# Design review: an antibody Fv against the lipoprotein GldH

## The site and its chemistry

The target is GldH, a gliding motility lipoprotein from Bacteroidales, and the binder is an antibody Fv. The site mixes chemistries: greasy strand residues (I72, V74, V86, V112, I116) lie close to acidic D84 and D119, while a loop presents basic R114 beside aromatic Y115. A binder has to cover the greasy surface without stranding the charges.

Structures and outcomes alike are computed here, and no experiment has confirmed them. Residues are numbered sequentially along each chain shown.

Target GldH: MKSRFYLLAATLISILAGCDTSGEDTLYSNLPDEGWAYTDTLVFTPRPGAGPLSVAVRHDASYPYSNLWLEIAVTSGGKDISADTVNLTLCDPYGRWLGKGFGGSYQIEMPVARYIAIDSLTTLRVRHIMRCDTIIGIDQVGISHRLLQ

Starting antibody, heavy and light chains: VH: QVQLVQSGAEVKKPGASVKVSCRASGYDFGNSAMSWVRQAPGQGLEWMGWIIPVLGTTDYSQKLQGRVTMTTDTSTNTVYMELRTLQSDDTAVYYCARKKLGLEFSNKKRSTDVWGQGTTVTVSS VL: DVVMTQSPLSLPVTLGQPASISCRSSQSLLFNGSINYLNWFQQGPGQSPRRLIYKASNRDSGVPDRFSGSGSGTDFTLKISRVEAEDVGVYYCMQSYELPFTFGGGTKVEIK

Co-folded model of the target and the binder:
């Protein structure tokens, strides 16, 4: 009896063996099941360095819109450096989800800077700017920063 | 009123080194890169590389890799470009120029493009 | 490295007439299907370069509206709708998409 349970546990552990060592530095914030309020600003503190920056979104099929408007702001040393708005297109004109995924969970990534300098005092702040108070169906928002040197 | 003020003209012999300074006034370095661009007499512009002062990170053109070093002195808000093993075809005007590296995806408000006045370096035997 | 090719190399123009300068890159400068990292610079005799256009079509602060940039991907154009005497000089395109950044060979604009 006990030996059968150990075999099942060992089998489940092997599913986690695939890890990505490609060197992208990705940070995620989880969103609550009750939704993402427009007043909830996600804050990221990536490792210092220069290079490309992307934003990533994981969503489920219950997300009710074809797009997601985000505001991304950069602060350094307590001062606002820059801010920009981006429109993430999540499905094509036929209603098909564009993100990579399986089982109704989808991930899309959008580059937002070719070269950005991030020092130890830099934070990135992300919020939705959809024309509603709270959106459902967004599971995670992340940022990805690849260091060139 | 951001300004970049470069050091004065230099005359060098082949094999020597030159170190050109670029002092920034009217802004802190922040999230900017300082590029160096040179122009040989009667020729076009050539990008040499950049330094990101807050990080100390550099990237050089492959043609100049191994001969160029860019550094910063944050206490004087100054960047330096040193070119070693000078040859006659290194005779040029050397410019520093600021480039901001923040989010530029849809921001139509741009800082003023800022260039130094140029530094003439003459390499002659 | 990204090669930037300008034409023509020399462009004599009549005051008050239009001028057009072409720039072609060896690879696409298009970022996210919407932003082209292509810049245009003007350099008068004995002067430092001055940026005219960024992101292919945006005029920099203080640049007259007779200057316009267009194009996408690999093909770009700078136009001067009515050339004035102060427009003489050499014009350069530059890509800021991929390191090392690179300039075109230049186009000399002069009044004939």
């Amino acid at each position: 009896m006990k030996s059968r349970f150990y075999l099942l546990a060992a089998t489940l552990i092997s599913i986690l063996a695939g890890c990505d060592t490609s060197g992208e530095d990705t940070l995620y914030s989880n969103l609550p099941d009750e939704g993402w309020a427009y007043t909830d600003t996600l804050v990221f503190t990536p490792r210092p360095g220069a290079g490309p920056l992307s934003v990533a979104v994981r969503h489920d099929a219950s997300y009710p819109y074809s797009n997601l408007w985000l505001e991304i702001a950069v602060t350094s040393g307590g001062k606002d450096i820059s801010a920009d708005t981006v429109n993430l297109t999540l499905c094509d004109p036929y209603g098909r989800w564009l993100g990579k995924g399986f089982g109704g969970s989808y991930q899309i990534e959008m580059p937002v800077a070719r070269y950005i300098a991030i020092d130890s005092l830099t934070t990135l702040r992300v919020r939705h700017i959809m024309r509603c108070d709270t959106i459902i169906g967004i599971d995670q928002v992340g940022i990805s920063h690849r260091l060139l040197q | 009123q951001v300004q970049l003020v470069q050091s004065g003209a230099e005359v060098k012999k082949p094999g020597a080194s030159v170190k050109v300074s670029c002092r920034a006034s009217g802004y802190d370095f922040g999230n900017s890169a300082m590029s160096w661009v040179r122009q040989a007499p009667g020729q076009g512009l050539e990008w040499m590389g950049w330094i990101i002062p807050v990080l100390g990170t550099t990237d050089y053109s492959q043609k100049l890799q191994g001969r160029v070093t860019m550094t910063t002195d944050t206490s004087t808000n100054t960047v330096y470009m040193e070119l070693r093993t000078l040859q006659s075809d290194d005779t040029a005007v050397y410019y520093c120029a600021r480039k901001k590296l923040g989010l530029e995806f849809s921001n139509k408000k741009r800082s003023t493009d800022v260039w130094g006045q140029g530094t003439t370096v003459t390499v002659s035997s | 490295d990204v090669v930037m090719t300008q034409s023509p190399l020399s462009l004599p123009v009549t005051l008050g007439q239009p001028a057009s300068i072409s720039c072609r890159s060896s690879q696409s400068l298009l970022f996210n299907g919407s932003i082209n990292y292509l810049n245009w610079f003007q350099q008068g005799p004995g002067q430092s370069p001055r940026r005219l256009i960024y992101k292919a079509s945006n005029r920099d602060s203080g640049v007259p509206d007779r200057f316009s940039g267009s194009g996408s991907g690999t093909d770009f154009t700078l136009k001067i709708s009515r050339v004035e005497a102060e427009d003489v000089g050499v014009y350069y395109c530059m890509q800021s998409y991929e390191l090392p950044f690179t300039f075109g060979g230049g186009t000399k604009v002069e009044i004939k």

In the starting model, heavy-chain CDR-H3 lay over the greasy strands and D84, and heavy-chain W50 and L55 in CDR-H2 covered Y115 and its surroundings. Light-chain CDR-L1 and CDR-L3 held P111, R114 and Y115.

## Light-chain loops beside R114 and Y115

The first mutant carried four light-chain substitutions, F31I and Y37R in CDR-L1 and Y97S and F101Y in CDR-L3. It was far less likely to bind, by the model. F31 had covered target P111 to R114, Y37 and Y97 had rested on R114, and F101 had met Y115. The mutant could not be placed with confidence, so its new contacts can't be read. One plausible factor is charge: R37 would bring a positive side chain towards positive R114.

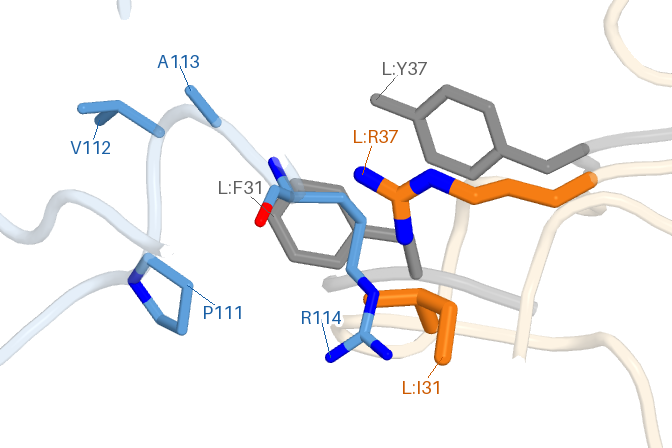
Light-chain F31I and Y37R near target P111, V112, A113 and R114, with old side chains gray, new ones orange and target residues blue. Here and below, any dashes link polar atoms that lie close in one sampled model; the text goes by what most predictions agree on, which may be fewer bonds.

The next mutant combined heavy-chain W50F with light-chain Y97W. Predicted binding was essentially unchanged, and the working design stayed as it was. F50 lost W50's contact with target Y115 and only grazed L148. W97 still lay against R114 and kept the hydrogen bond from its own backbone to that residue. A tryptophan offers R114 a broad aromatic face much as tyrosine does, which may be why the swap was tolerated.

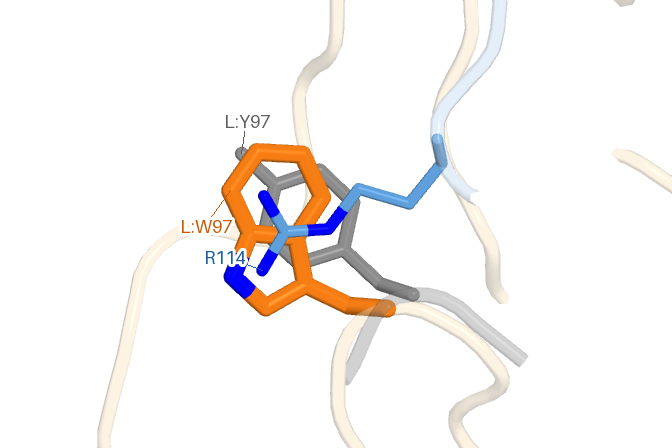
Light-chain Y97W beside target R114.

## Heavy-chain CDR-H3 beside D84

Heavy-chain E104K and S106N came next, both in CDR-H3. The modelled interface deteriorated greatly. E104 had only brushed target D84, while S106 had held D84 through a backbone hydrogen bond. In the mutant the antibody settled in a different pose, with K104 against Y38 and R131 and N106 touching nothing steadily. K104 also sat near R127, a like charge that probably didn't help.

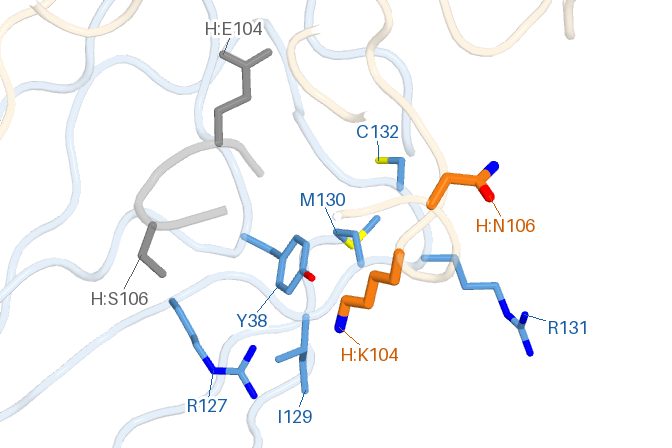
Heavy-chain E104K and S106N near target Y38, R127 and R131, with the old binder laid onto the new pose.

Heavy-chain G30S, in CDR-H1, was paired with F105S, in CDR-H3. This mutant ranked about level with the working design, which was kept. Position 30 had no steady contact before or after. F105 had lain against target D84 and V86; S105 gave up V86 but formed a side-chain hydrogen bond to D84. That polar bond may have offset the lost greasy contact.

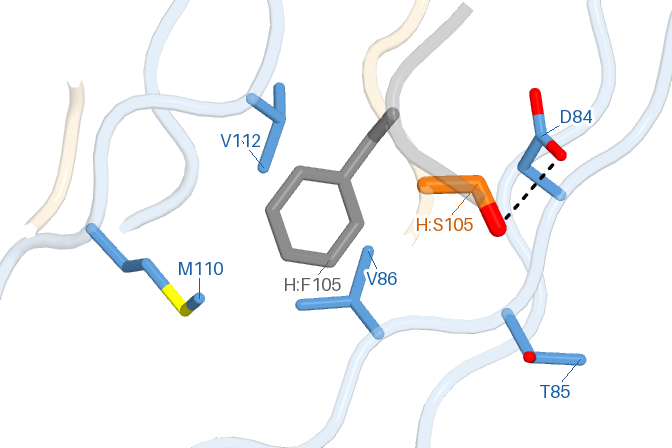
Heavy-chain F105S near target D84, V86 and V112.

Heavy-chain F105L was then tried with light-chain L99I. The mutant ranked higher and became the working design, so both substitutions were carried forward. L105 kept the contacts with target D84 and V86 and added V112, a greasy neighbor that suits leucine. I99 preserved both the packing against Y115 and the backbone hydrogen bond to it. Heavy-chain G102 and E104 also gained backbone hydrogen bonds with Y115 and V112, but the two preceding mutants had shown the same gains without ranking higher. The share owed to each substitution is unresolved.

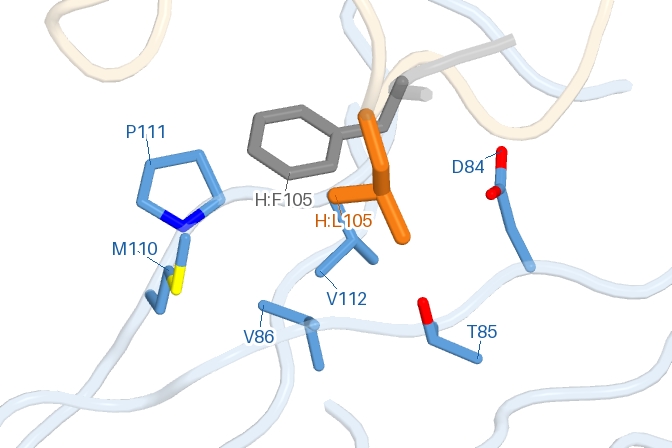
Heavy-chain F105L near target D84, V86 and V112.

## Where both chains meet the target

The next mutant changed heavy-chain L101Q and L103G, along with light-chain F31Y and F101L. It was predicted to impair binding severely. L101 and light-chain F101 had both covered target Y115, L103 had filled the greasy patch of I72, V74 and V112, and F31 had spanned P111 to R114. No reliable pose emerged. Glycine has no side chain with which to fill that patch, a likely contributor among four simultaneous changes.

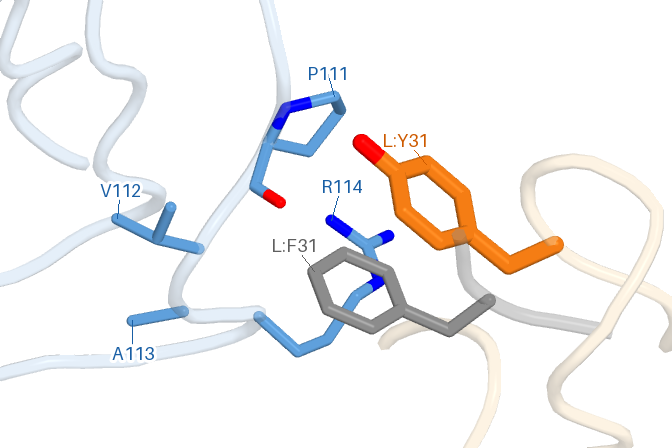
Light-chain F31Y near target P111, V112, A113 and R114.

Light-chain N32S and Y37V, both in CDR-L1, followed. By the model, this pair was much less likely to bind than the working design. S32 kept the side-chain hydrogen bond to the backbone of target P111, though it lost N32's contact with M110. V37 lost R114 altogether. Valine is smaller than tyrosine and has no aromatic ring to offer the arginine, so position 37 is the likelier source of trouble, though this mutant alone can't prove it.

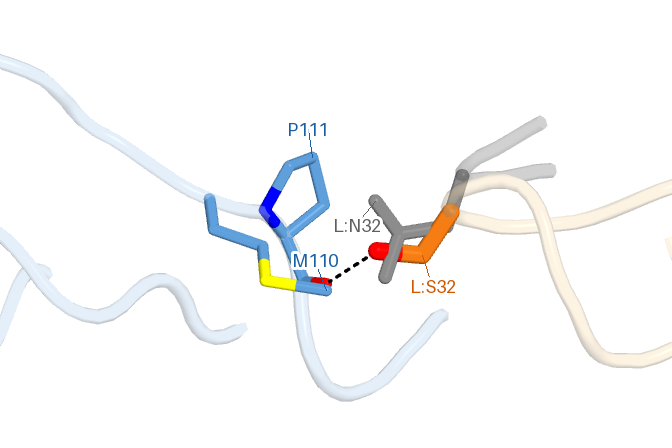
Light-chain N32S near target M110 and P111.

Heavy-chain E104Y was joined by light-chain F31M, N32W and E98L. Predicted binding was far weaker. The pose shifted: Y104 lost the backbone pairing with target V112, M31 kept only R114 from F31's wide footprint, and W32 kept P111 but not its hydrogen bond. L98 merely grazed R114, where E98 had formed a salt bridge. Leucine carries no charge to pair with arginine, which may account for part of the drop.

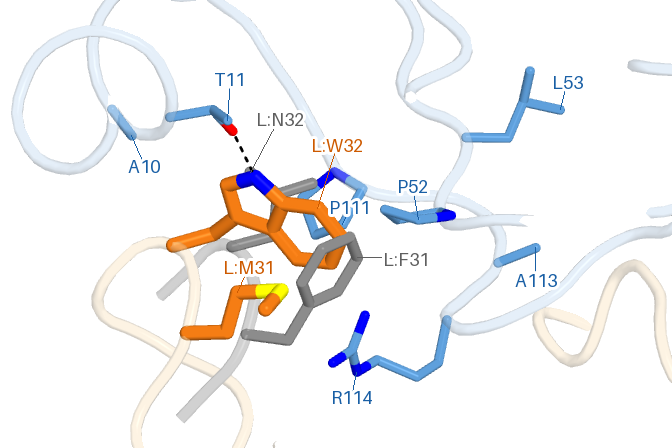
Light-chain N32W and F31M near target P111, A113 and R114, with the old binder laid onto the new pose.

Another mutant took heavy-chain L101W and G102N with light-chain F31W and I99Q. It ranked far lower. L101, G102 and I99 had all engaged target Y115, G102 and I99 through backbone hydrogen bonds, while F31 covered P111 to R114. The model gave no trustworthy placement to compare. Three of the four side chains grew, so crowding is a reasonable suspicion.

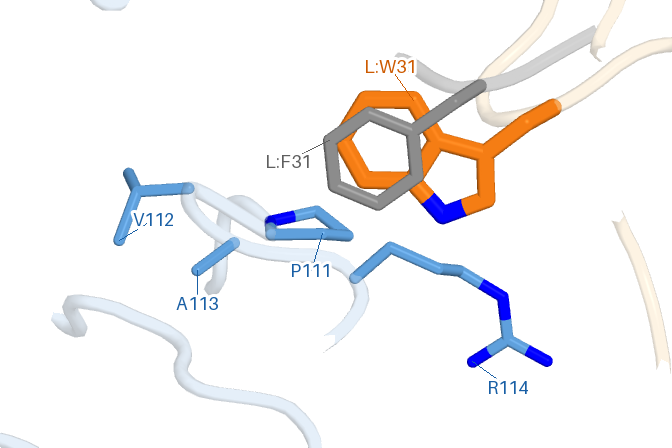
Light-chain F31W near target P111, V112, A113 and R114.

Heavy-chain W50I and L103E were then combined with light-chain N32Y and I99F. The modelled interface became far worse. In a shifted pose, I50 lost target Y115 and E103 lost I72, V74 and V112. Y32 touched P111 without the former hydrogen bond, and F99 stayed on Y115 but lost its backbone bond there. A negative charge is a poor match for the greasy patch that L103 had filled, which probably contributed.

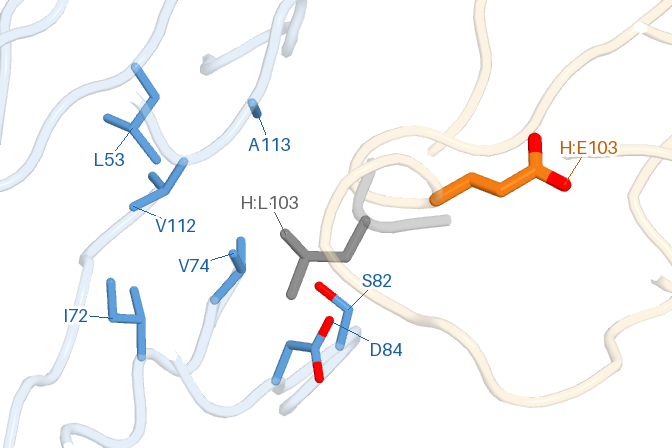
Heavy-chain L103E near target I72, V74, D84 and V112.

## CDR-H3 and the light-chain flank

Heavy-chain G102Y and L105F were next, both in CDR-H3. The pair was predicted to impair binding strongly. G102 had paired with the backbone of target Y115, and L105 had covered D84, V86 and V112. The new pose was too uncertain to interpret. Since phenylalanine had occupied position 105 in the starting design, the added bulk of Y102 is the stronger suspect.

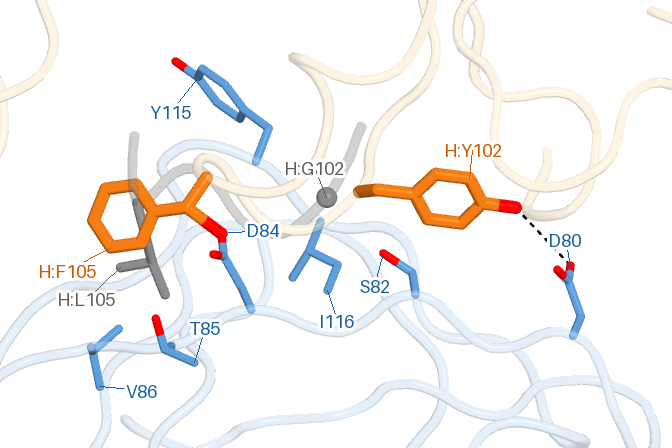
Heavy-chain L105F and G102Y near target D84, V86 and Y115.

A broader mutant held heavy-chain N31R, G102Q and L103H with light-chain N32T. It ranked far below the working design. The antibody moved to a different pose, with R31 on target P64, Q102 on T134, T32 on Y28 and H103 without a steady partner. The original contacts of G102, L103 and N32 were gone. Histidine is more polar than leucine and suits a greasy patch less well, but the contacts don't show what triggered the move.

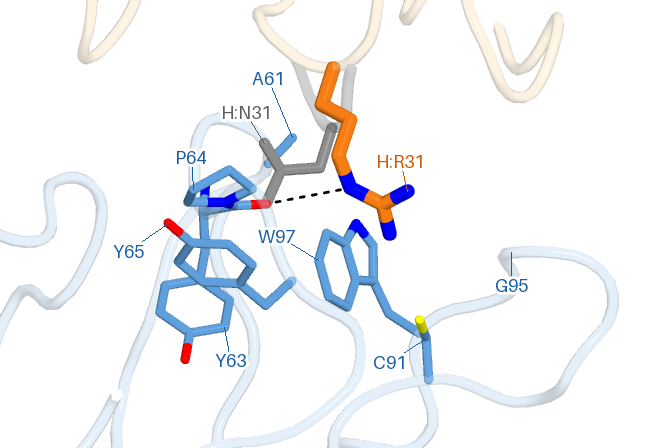
Heavy-chain N31R near target P64, Y65 and W97, with the old binder laid onto the new pose.

Light-chain Y37V returned, now with I99L. Predicted binding was weaker, though the drop was smaller than in many earlier mutants. L99 reproduced I99's packing and backbone hydrogen bond at target Y115, whereas V37 again lost R114. The missing aromatic contact at position 37 is therefore the likelier cause.

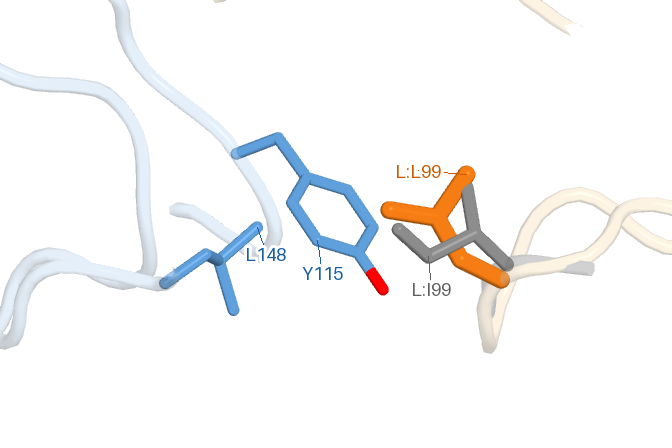
Light-chain I99L near target Y115 and L148.

Heavy-chain L103V was paired with light-chain N32I. By the model, the result was much less likely to bind. The pose shifted, and neither new side chain kept a steady contact. Heavy-chain V54 and L55 also lost target D119. Isoleucine has no polar group to replace N32's hydrogen bond to P111, which may have loosened that edge.

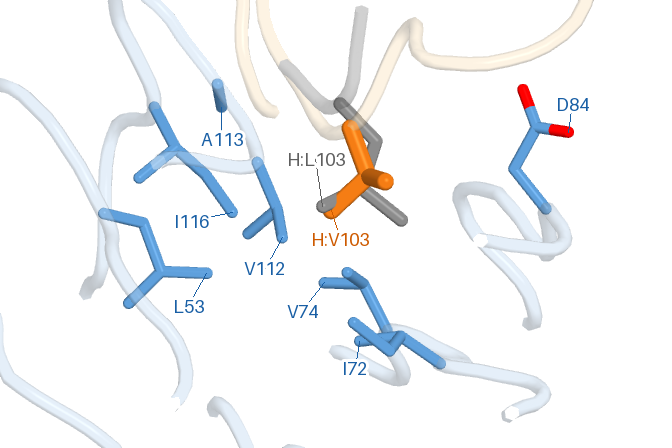
Heavy-chain L103V near target I72, V74 and V112.

Light-chain N32W and I99F formed the following mutant. The modelled interface deteriorated sharply. W32 still covered target M110 and P111, and F99 still covered Y115, but each position lost its hydrogen bond. A backbone bond from heavy-chain S106 to D84 appeared elsewhere. The likely reading is that aromatic bulk did not repay the lost polar contacts.

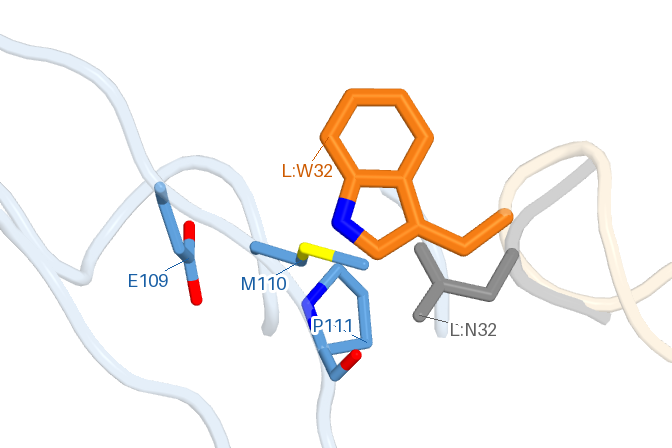
Light-chain N32W near target M110 and P111.

Light-chain Y37W and Y97E were tested together. The mutant ranked about the same, so the working design was retained. W37 only grazed target R114, while E97 kept the backbone hydrogen bond and added a salt bridge to it. The new charge pairing may have compensated for the weaker contact at 37.

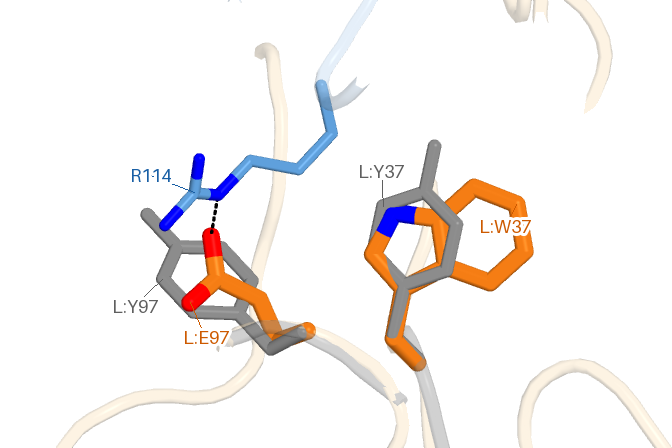
Light-chain Y97E and Y37W near target R114.

Heavy-chain D113G was combined with light-chain N32S, S96D and I99L. This mutant was more likely to bind, by the model, and became the working design with all four substitutions. Position 113 touched nothing before or after, and D96 only brushed target Y115. S32 kept its side-chain hydrogen bond to P111's backbone, and L99 matched I99 at Y115. Heavy-chain L105 and S106 gained backbone hydrogen bonds to D84, as did light-chain Y97 to Y115. Those added polar contacts may explain the gain, but no single substitution can be credited.

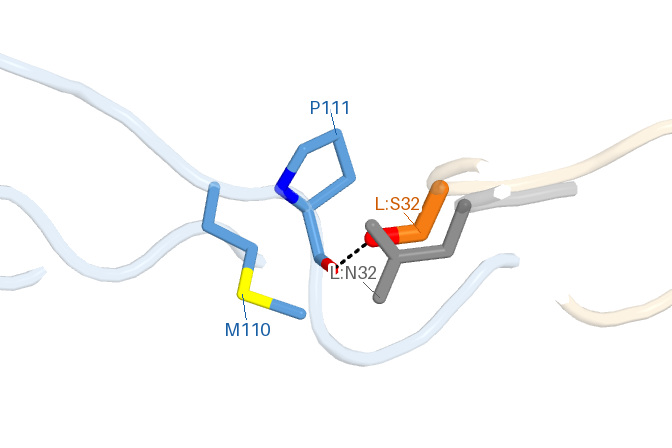
Light-chain N32S near target M110 and P111.

## The resulting design

This last mutant was the best overall, ranking far above the starting antibody, with a confidently modelled interface. It differs from the start by heavy-chain F105L and D113G and light-chain N32S and S96D; light-chain position 99 returned to leucine. Whether it truly binds is unknown.

Best design, heavy and light chains: VH: QVQLVQSGAEVKKPGASVKVSCRASGYDFGNSAMSWVRQAPGQGLEWMGWIIPVLGTTDYSQKLQGRVTMTTDTSTNTVYMELRTLQSDDTAVYYCARKKLGLELSNKKRSTGVWGQGTTVTVSS VL: DVVMTQSPLSLPVTLGQPASISCRSSQSLLFSGSINYLNWFQQGPGQSPRRLIYKASNRDSGVPDRFSGSGSGTDFTLKISRVEAEDVGVYYCMQDYELPFTFGGGTKVEIK

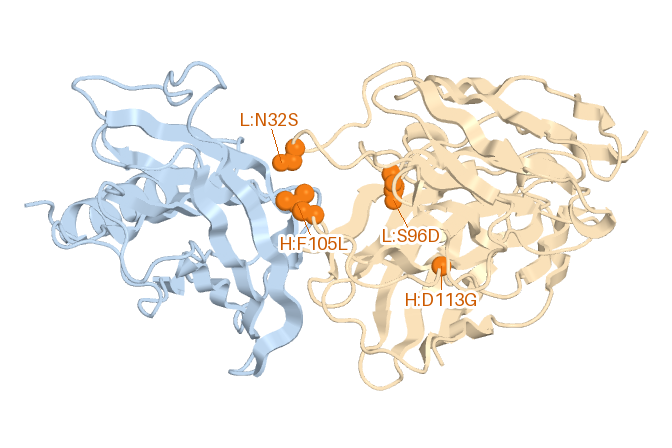
The whole complex, with the target pale blue, the binder pale orange and the side chains that differ from the start shown as orange spheres.

## What this target wants from a binder

The predictions favor a greasy CDR-H3 core. Heavy-chain L103 belongs against I72 and V74: glycine, glutamate, histidine and valine there all appeared in much weaker mutants, though never alone. Leucine at 105 suits V86 and V112, while serine was tolerated. G102 is best left small, since asparagine, tyrosine and glutamine all came with steep predicted losses.

On the light chain, the predictions favor F31 across P111 to R114, an aromatic at 37, and E98 paired with R114. Position 97 is more forgiving, accepting tryptophan or glutamate. Position 32 wants a small polar side chain that bonds to P111's backbone. Serine did so in the best design, whereas bulky or greasy replacements accompanied large losses. At 99, leucine and isoleucine both serve Y115; phenylalanine and glutamine fared poorly in company.

What to avoid is a charge in the greasy patch, a positive side chain facing R114, and bulk that costs a hydrogen bond. Because substitutions were always made in groups, these are leanings rather than proofs, and single changes at 32, 37 and 103 would test them best.